# Reading an antibody interface with a putative phage protein

The target is a putative phage protein with a possible role in DNA packaging. The binder, an antibody Fv, sits mainly against a helical surface that mixes charged, polar and hydrophobic side chains.

Target sequence: MITLEEVKTYMRIDSEDDDRKLSSLLFSAVSYMKNAVGSGLDSNDELYKLACCMLVCHWYENAGVTGKEDVLPLGINSIVTQLQGKYGGGTSEPREIK

Starting Fv: VH: DVQLQESGPGLVKPSQSLSLTCTVTGYSISSEAQGNWIRQFPGNKLEWMGYIFYTGYTEYNPSLKSRISITRDTSKNQFFLQLNSVTTEDTATYYCAIQEGDKFYWGQGTLVTVSA VL: DIVLTQSPTIMSVSPGEKVTLTCSASSSYFLAQFYWYQQKPGSSPKVWIYSTSNLASGVPARFSGSGSGTSYSLTISSMEAEDAASYFCLQTTFDFWTFGGGTKLELK

Computed backbone of the complex, before any changes:
């Protein structure tokens, strides 16, 4: 499972000053990924953990943005697509065999 | 099968503390999820009270923040609500719920009446 | 504080009629997620629609959800008896959950 310490290491943050904010952003990242991929997602998957870190970092740097749709980091959609294929969730187009 | 069950006293006197337990089976509360407490008043309005995240981090409804505490015991797969200084306005059905991504698991609810 | 307003509090609808339930938020949030819950008497609330428009498992195809910003709706294309229930909207952010006051949908 992704931890606050792993996120802080990724972001190179060594203080506790923003732990409340980082914890809240981590919750949002976990929720985003589980909604996009589905509940079958392995919480230990390194690609998933990387995506969570990328999302937290993105939102931490862009916390002042209001009223606009968020522009996600370039790699997030690719990671989500790969995880959807691996775990069978999300909005991937279902295939019917006739 | 995921099941959540609320337990605790059904009757509490004003100015005392309300304490409830959510017992979870078929799902580990150490998973990447949040354990929530929600109450439903007479008249059916729902109010989110707060959550505990899998990291141990808590958030509370600002209207309750001065008198609420949510804790957990991962070894018993339980999480808890304490609401201090209750009044008759705290009479409600109390639910525990787990959110993991787009999945929600709700308990059956327990009625707590605050009365002299 | 965010307020979710659902109107009307009670709606009576004949079988086969189209139903539209609305939910208005007092403000919008960047990372907010929107949900609809169905609740029948004696039961806990059940998620009915998640992420604005996605039907939860087992929800009939006659239901749909839409919305953006501060205005959201749940639509039933043709009212059936089993659809009579209370419906609540929910907005979640990383900090808190806000429920709407609910609409009780009754069969006429």
């Amino acid at each position: 499972m992704i931890t606050l310490e792993e996120v802080k290491t990724y972001m190179r943050i060594d203080s506790e000053d923003d732990d409340r904010k980082l914890s809240s952003l981590l919750f949002s990242a976990v929720s985003y990924m589980k909604n996009a991929v589905g509940s079958g997602l392995d919480s230990n998957d390194e690609l998933y953990k990387l995506a969570c870190c990328m999302l937290v970092c993105h939102w931490y740097e862009n916390a002042g943005v209001t009223g606009k749709e968020d522009v996600l980091p370039l790699g997030i959609n690719s990671i989500v697509t790969q995880l959807q294929g691996k775990y069978g969730g999300g909005t991937s187009e279902p295939r019917e065999i006739k | 099968d995921v099941q959540l069950q609320e337990s605790g006293p059904g009757l509490v006197k004003p100015s005392q503390s309300l304490s409830l337990t959510c017992t979870v089976t078929g799902y580990s509360i150490s998973s990447e999820a949040q354990g929530n407490w929600i109450r439903q008043f007479p008249g059916n309005k729902l109010e989110w009270m707060g959550y505990i995240f899998y990291t141990g981090y808590t958030e509370y409804n600002p209207s309750l923040k001065s008198r609420i505490s949510i804790t957990r015991d991962t070894s018993k797969n339980q999480f808890f609500l304490q609401l201090n200084s209750v009044t008759t306005e705290d009479t409600a059905t109390y639910y525990c719920a787990i959110q993991e991504g787009d999945k929600f698991y709700w308990g059956q609810g327990t009625l707590v009446t605050v009365s002299a | 504080d965010i307020v979710l307003t659902q109107s009307p509090t009670i709606m009576s609808v004949s079988p086969g009629e189209k139903v539209t339930l609305t939910c208005s938020a007092s403000s919008s949030y960047f990372l907010a997620q929107f949900y609809w819950y169905q609740q029948k008497p004696g039961s806990s609330p059940k998620v009915w629609i998640y992420s604005t428009s996605n039907l939860a498992s087992g929800v009939p195809a006659r239901f749909s959800g839409s919305g953006s910003g501060t205005s959201y709706s749940l639509t039933i294309s043709s009212m059936e008896a089993e659809d009579a229930a209370s419906y609540f909207c929910l907005q979640t952010t990383f900090d808190f959950w806000t429920f709407g006051g609910g609409t009780k949908l009754e069969l006429k």

Every structure, gain, loss and tie described here is computed rather than measured. Antibody residues are marked HC (heavy chain) or LC (light chain) and numbered sequentially along each chain, while unmarked residues belong to the target. Each mutant is compared with the reference, the best design so far, which is initially the starting Fv.

## HC K103N, LC F30P and LC S51D

HC Lys103 rests against Ser39, LC Phe30 lies on Trp59, and LC Ser51 grazes Asn35. The mutant scores level with the reference, which stays. LC Pro30 meets Thr66, while the other two new residues make no lasting contact, suggesting that the original contacts matter little or that the changes offset each other.

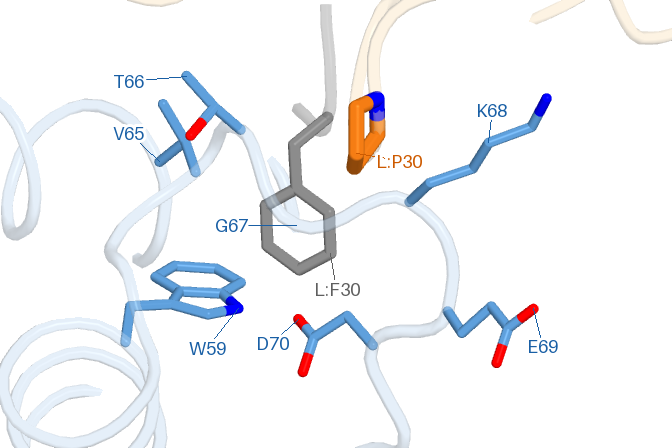
LC F30P near Trp59 and Thr66, with the old side chain gray, the new one orange and target residues blue. Each close-up shows one of several predicted models, with close polar atoms joined by dashes; the discussion ignores those that don't recur across predictions.

## HC F53Y

HC Phe53, in CDR-H2, packs against Phe27. With tyrosine here, the Fv is predicted to bind worse. No reliable pose emerges, but the added hydroxyl may be hard to accommodate on this hydrophobic patch.

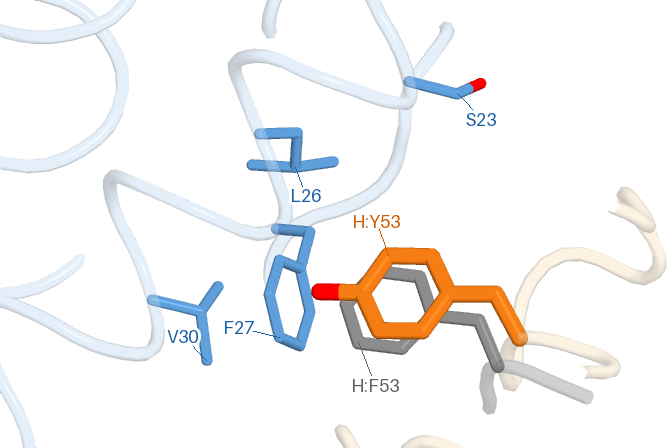
HC F53Y with Ser23, Leu26, Phe27 and Val30.

## HC G101D and HC D102G

In CDR-H3, HC Gly101 brushes Ser31, Lys34 and Asn35, and HC Asp102 contacts Asn35, including through a backbone hydrogen bond. Swapping them makes the mutant less likely to bind, by the model. Its pose is uncertain, so crowding at the first position cannot be distinguished from lost contact at the second.

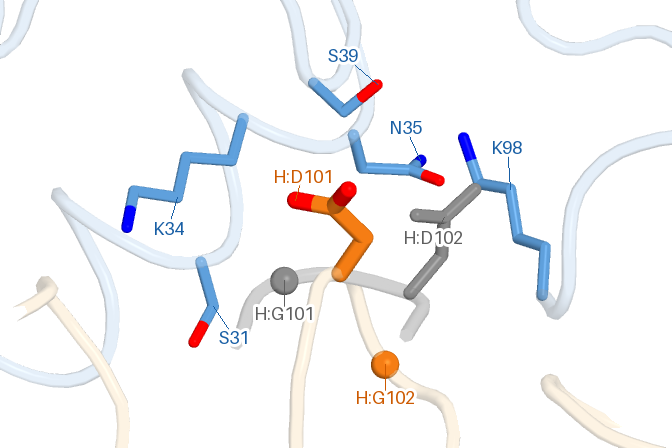
HC G101D and HC D102G near Ser31, Lys34 and Asn35.

## HC E100D

HC Glu100, also in CDR-H3, lies along Lys34 and forms a salt bridge with it. The aspartate mutant is predicted to bind better and becomes the reference. The bridge survives, and HC Glu32 gains a backbone hydrogen bond to Lys34, although HC Asp102 loses its packing on Asn35. Aspartate is shorter by one methylene and may hold the same charge in place with less flexibility.

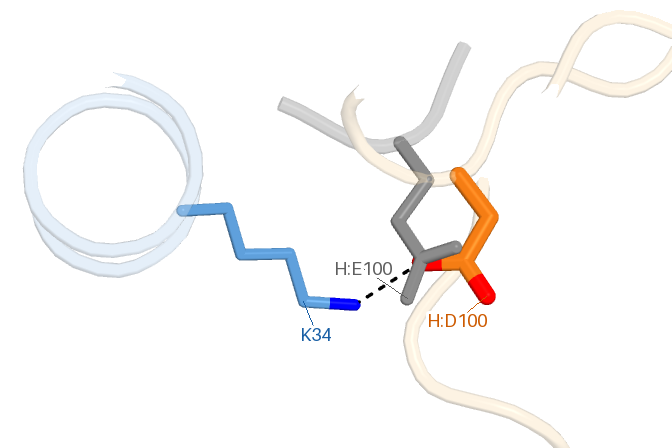
HC E100D beside Lys34.

## HC Y51F, HC Y54L and LC F94L

HC Tyr51 touches Phe27, HC Tyr54 covers Met1 and hydrogen-bonds to the Ile2 backbone, and LC Phe94 sits on Ser24. This mutant scores far below the reference and has no dependable pose. Two hydroxyls and two aromatic rings disappear together, so no single loss can be blamed.

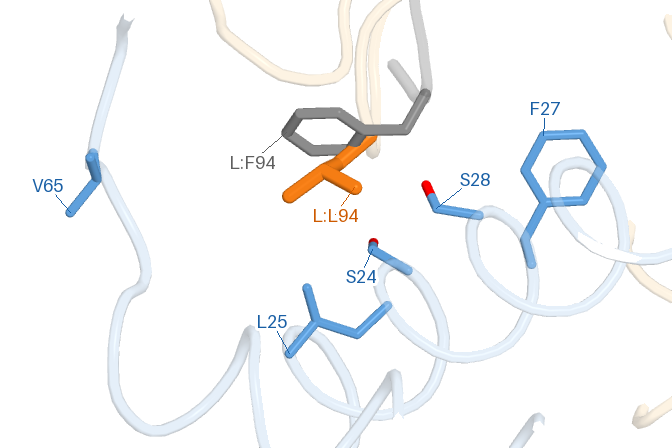
LC F94L near Ser24, Leu25, Phe27 and Ser28.

## HC E59D

HC Glu59, in CDR-H2, forms a salt bridge with Arg20. Shortening it leaves predicted binding about the same, and the reference is kept. HC Asp59 hardly reaches Arg20, and HC Glu32 loses its bridge to Lys34. New contacts from HC Phe53 to Leu26 and from HC Asp102 to Asn35 may compensate.

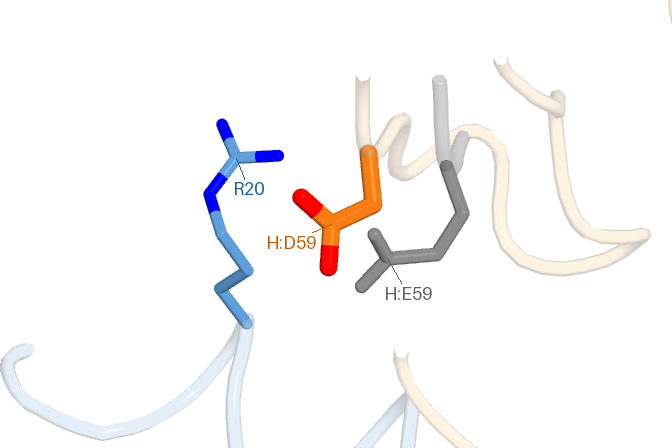
HC E59D beside Arg20.

## HC E32A, HC F53M and HC D100E

HC Glu32, in CDR-H1, contacts Met1, the Ile2 backbone, Lys34, Ser43 and Tyr48. HC Phe53 meets Phe27, and HC Asp100 pairs with Lys34. By the model, the triple mutant is much less likely to bind, and it cannot be placed with confidence. Alanine cannot sustain the glutamate's polar network, a plausible cost, but the mutant also drops a ring and undoes the favorable HC E100D.

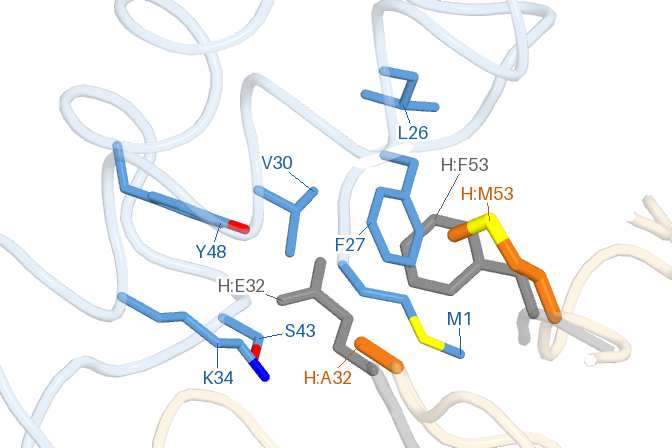
HC E32A and HC F53M laid onto the earlier design's pose, near Met1, Phe27, Lys34 and Tyr48.

## HC E59D, HC K103L and LC D95E

HC Glu59 pairs with Arg20, while HC Lys103 and LC Asp95 have no stable target contacts in the reference. The combination scores above the reference and replaces it, carrying all three mutations forward.

The pose shifts. HC Leu103 packs against Arg95 and Ile97 in the target's C-terminal tail, HC Asp59 forms a salt bridge with Arg20 and a hydrogen bond with Ser24, and LC Glu95 just grazes Ser24. Leucine plausibly suits Ile97 and the aliphatic part of Arg95 better than a positive lysine does, but this mutant alone cannot assign credit.

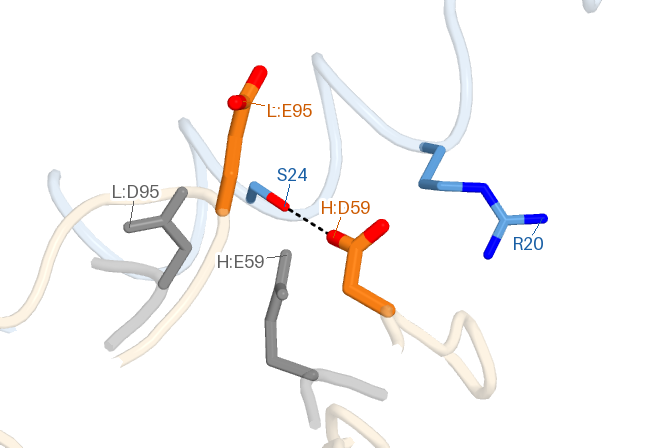
HC E59D and LC D95E with Arg20 and Ser24.

## HC Q99N, LC Y29V and LC F94Y

HC Gln99 lies against Phe27, and LC Tyr29 skims Val65 and Thr66. LC Phe94 contacts Ser24 and Leu25, with a backbone hydrogen bond to the former. The mutant is predicted to bind far worse.

HC Asn99 still meets Phe27, but LC Val29 loses touch and LC Tyr94 moves to Ala63 and Gly64. The altered pose gains some tail contacts while breaking links to Ile2, Ser23 and Lys34, apparently a poor trade.

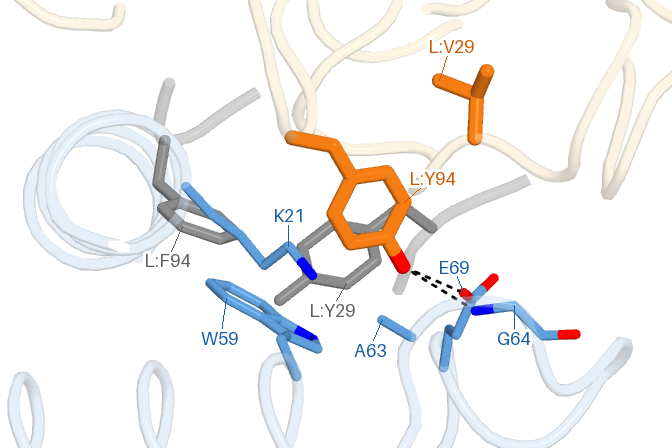
LC F94Y and LC Y29V near Trp59, Ala63 and Gly64, with the old binder laid onto the new pose.

## HC D59E

HC Asp59 engages both Arg20 and Ser24. Restoring glutamate gives a mutant that scores below the reference. The salt bridge remains, but the packing on Arg20 and the hydrogen bond to Ser24 go. Since HC E59D alone was neutral earlier, the advantage of the shorter acid seems to depend on the shifted pose or the accompanying mutations.

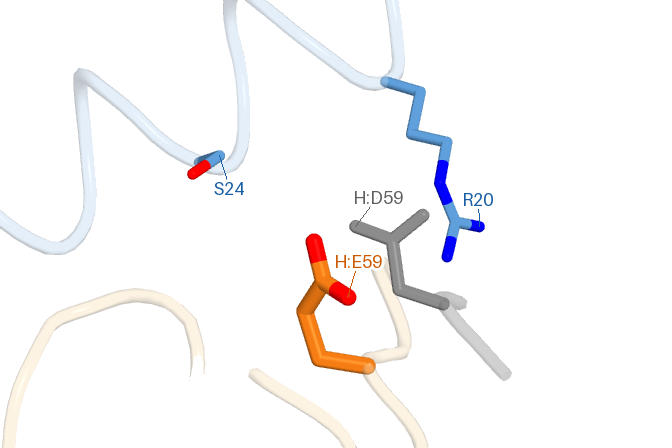
HC D59E with Arg20 and Ser24.

## HC Y57F and HC G101A

HC Tyr57, in CDR-H2, packs against Leu4, Asp19, Arg20 and Ser23 and hydrogen-bonds to Asp19. HC Gly101 only brushes Ser31, Asn35 and Arg95. This pair is more likely to bind, by the model, and both mutations enter the reference.

HC Phe57 keeps the ring's packing without the hydrogen bond, and HC Ala101 settles against Ser31 and Lys34. The methyl group may fill a small gap, and the hydroxyl appears dispensable, though neither mutation is tested alone.

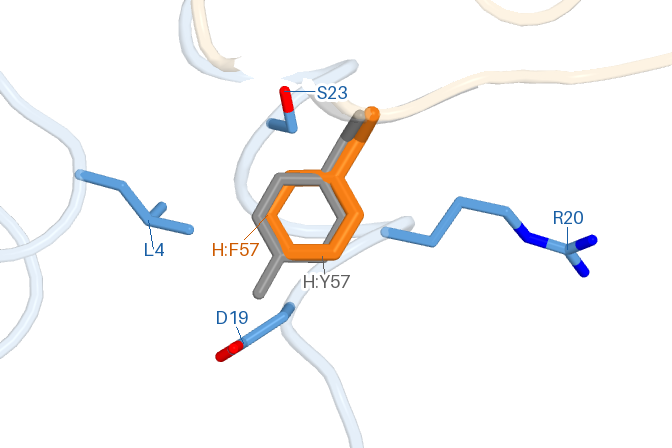
HC Y57F with Leu4, Asp19, Arg20 and Ser23.

## LC S57M

LC Ser57, in CDR-L2, touches and hydrogen-bonds to Glu96, and its backbone pairs with that of Ile97. Methionine makes no clear difference to predicted binding, so serine stays. LC Met57 trades the Glu96 hydrogen bond for packing on Lys98. The backbone pairing persists, which may explain why such different side chains are tolerated.

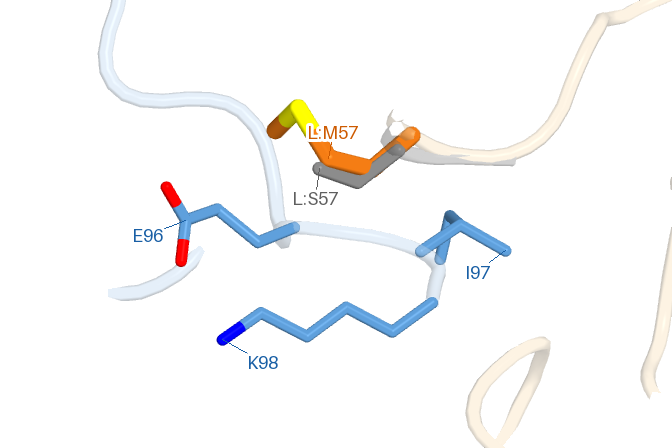
LC S57M alongside Glu96, Ile97 and Lys98.

## HC Y105F

HC Tyr105, at the end of CDR-H3, has no consistent target contact. The phenylalanine mutant scores about even with the reference and is not adopted. HC Phe105 reaches Ile97 and HC Asp59 bonds to Ser24, while LC Ser57 loses its packing on Glu96. These changes seem to add up to little.

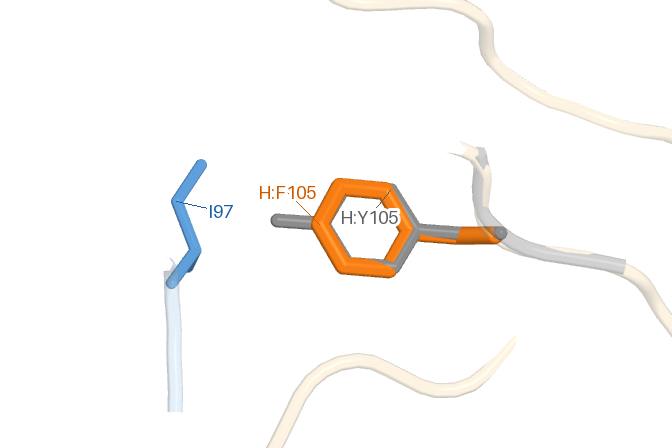
HC Y105F beside Ile97.

## HC Q34L and LC F96P

HC Gln34, in CDR-H1, packs against Phe27, whereas LC Phe96, in CDR-L3, makes no steady contact with the target. Together the mutations leave the Fv far less likely to bind, by the model. HC Leu34 still touches Phe27 and LC Pro96 stays clear, but hydrogen bonds to Ser23, Ser24 and Arg95 vanish elsewhere. Either mutation might disturb how the loops are supported.

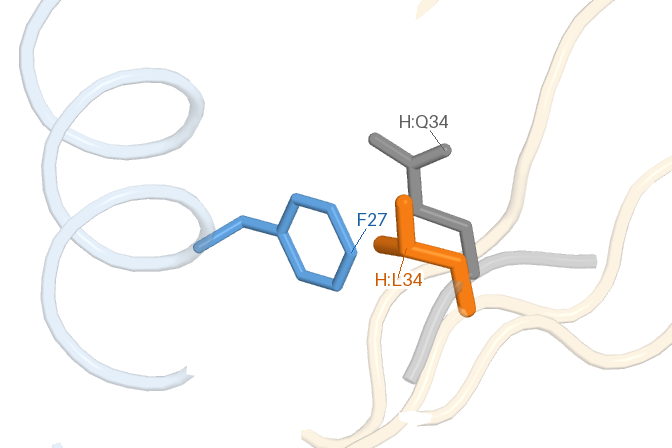
HC Q34L beside Phe27.

## HC D100G and LC F30L

HC Asp100 now forms salt bridges with Lys34 and Arg95, plus a backbone hydrogen bond to Arg95. LC Phe30 rests on Asp70. The mutant falls far below the reference. HC Gly100 holds nothing, LC Leu30 only skims Gly64 to Thr66, and other CDR-H3 contacts with Phe27 and Asn35 lapse. Removing an acid from between two positive charges is a likely cause, though the LC mutation may contribute.

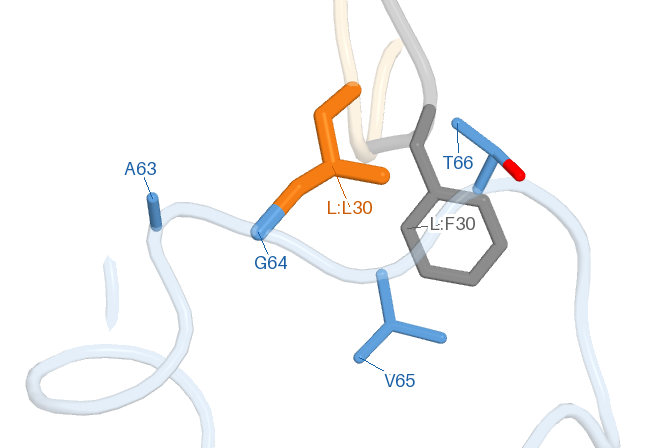
LC F30L near Gly64, Val65 and Thr66, with the old binder laid onto the new pose.

## HC L103S

HC Leu103 packs against Arg95 and Ile97. Serine here is predicted to bind much worse. It keeps neither contact, HC Asp100 loses its bridge to Lys34, and HC Glu32 rearranges its bonds. This single mutation points to leucine as an anchor for the tail. The earlier tolerance of asparagine fits, since it replaced a lysine that was not holding the tail.

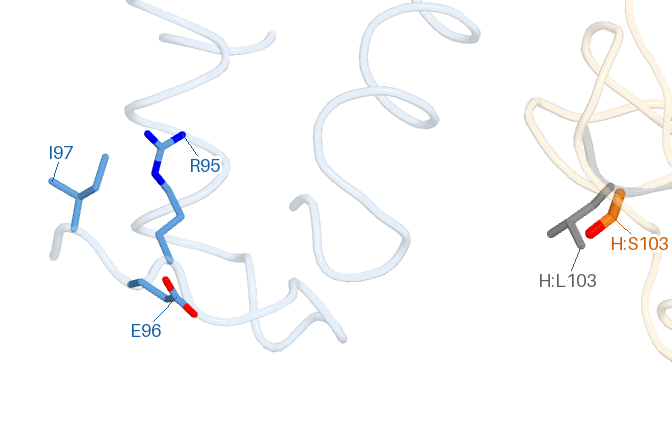
HC L103S with Arg95, Glu96 and Ile97.

## HC T55S

HC Thr55, in CDR-H2, hydrogen-bonds to Ser23. The serine mutant scores below the reference. Although it keeps a hydroxyl, HC Ser55 scarcely touches Ser23. Threonine's methyl group probably helps orient the hydroxyl toward its partner.

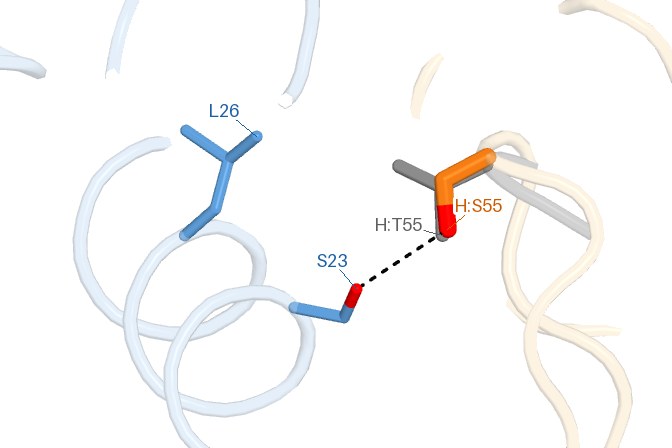
HC T55S near Ser23 and Leu26.

## HC Q34I

HC Gln34, the neighbor of Phe27, is now changed alone. With isoleucine, the Fv is predicted to bind worse. The Phe27 contact remains, but HC Asp100 loses its backbone hydrogen bond to Arg95, as it did in the leucine mutant. Glutamine may help position CDR-H3, although the local contacts do not show how.

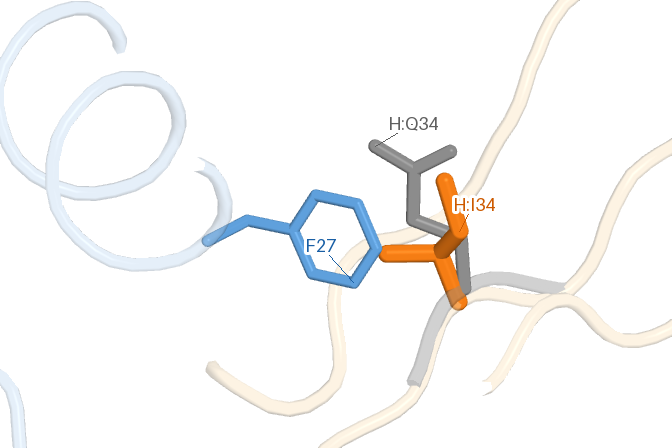
HC Q34I beside Phe27.

## The resulting design and what the target favors

The best design overall carries HC Y57F, HC E59D, HC E100D, HC G101A, HC K103L and LC D95E. It is predicted to bind far better than the starting Fv, with moderate confidence in the modelled interface.

Final Fv: VH: DVQLQESGPGLVKPSQSLSLTCTVTGYSISSEAQGNWIRQFPGNKLEWMGYIFYTGFTDYNPSLKSRISITRDTSKNQFFLQLNSVTTEDTATYYCAIQDADLFYWGQGTLVTVSA VL: DIVLTQSPTIMSVSPGEKVTLTCSASSSYFLAQFYWYQQKPGSSPKVWIYSTSNLASGVPARFSGSGSGTSYSLTISSMEAEDAASYFCLQTTFEFWTFGGGTKLELK

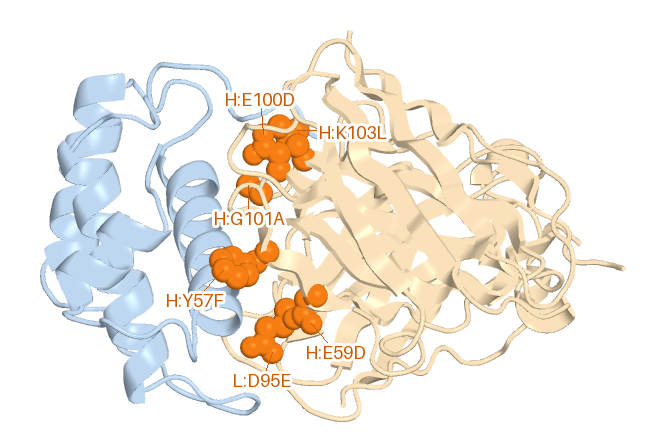
The final complex, with the target pale blue, the binder pale orange and side chains that differ from the start as orange spheres.

The predictions favor short acids facing the target's positive charges: HC Asp100 between Lys34 and Arg95 and, in this pose, HC Asp59 at Arg20. They also favor a hydrophobic side chain, HC Leu103, against Arg95 and Ile97. Around Phe27, the preferred residues are HC Phe53 and HC Gln34, with HC Thr55 bonding to nearby Ser23.

Support is less direct for positions changed only in combination. The model places HC Glu32 and HC Tyr54 at the target's N-terminus, the HC Phe57 ring by Leu4 and Arg20, a small HC Ala101 against Ser31 and Lys34, and LC Phe94 on Phe27, Ser28 and Ser31. HC 105 and LC 57 tolerate the substitutions tried.

The predictions argue against lengthening either short acid, adding a hydroxyl at HC 53, trimming HC Thr55, or making HC 103 small and polar. They also discourage a branched hydrophobic residue at HC 34, even though it faces an aromatic ring.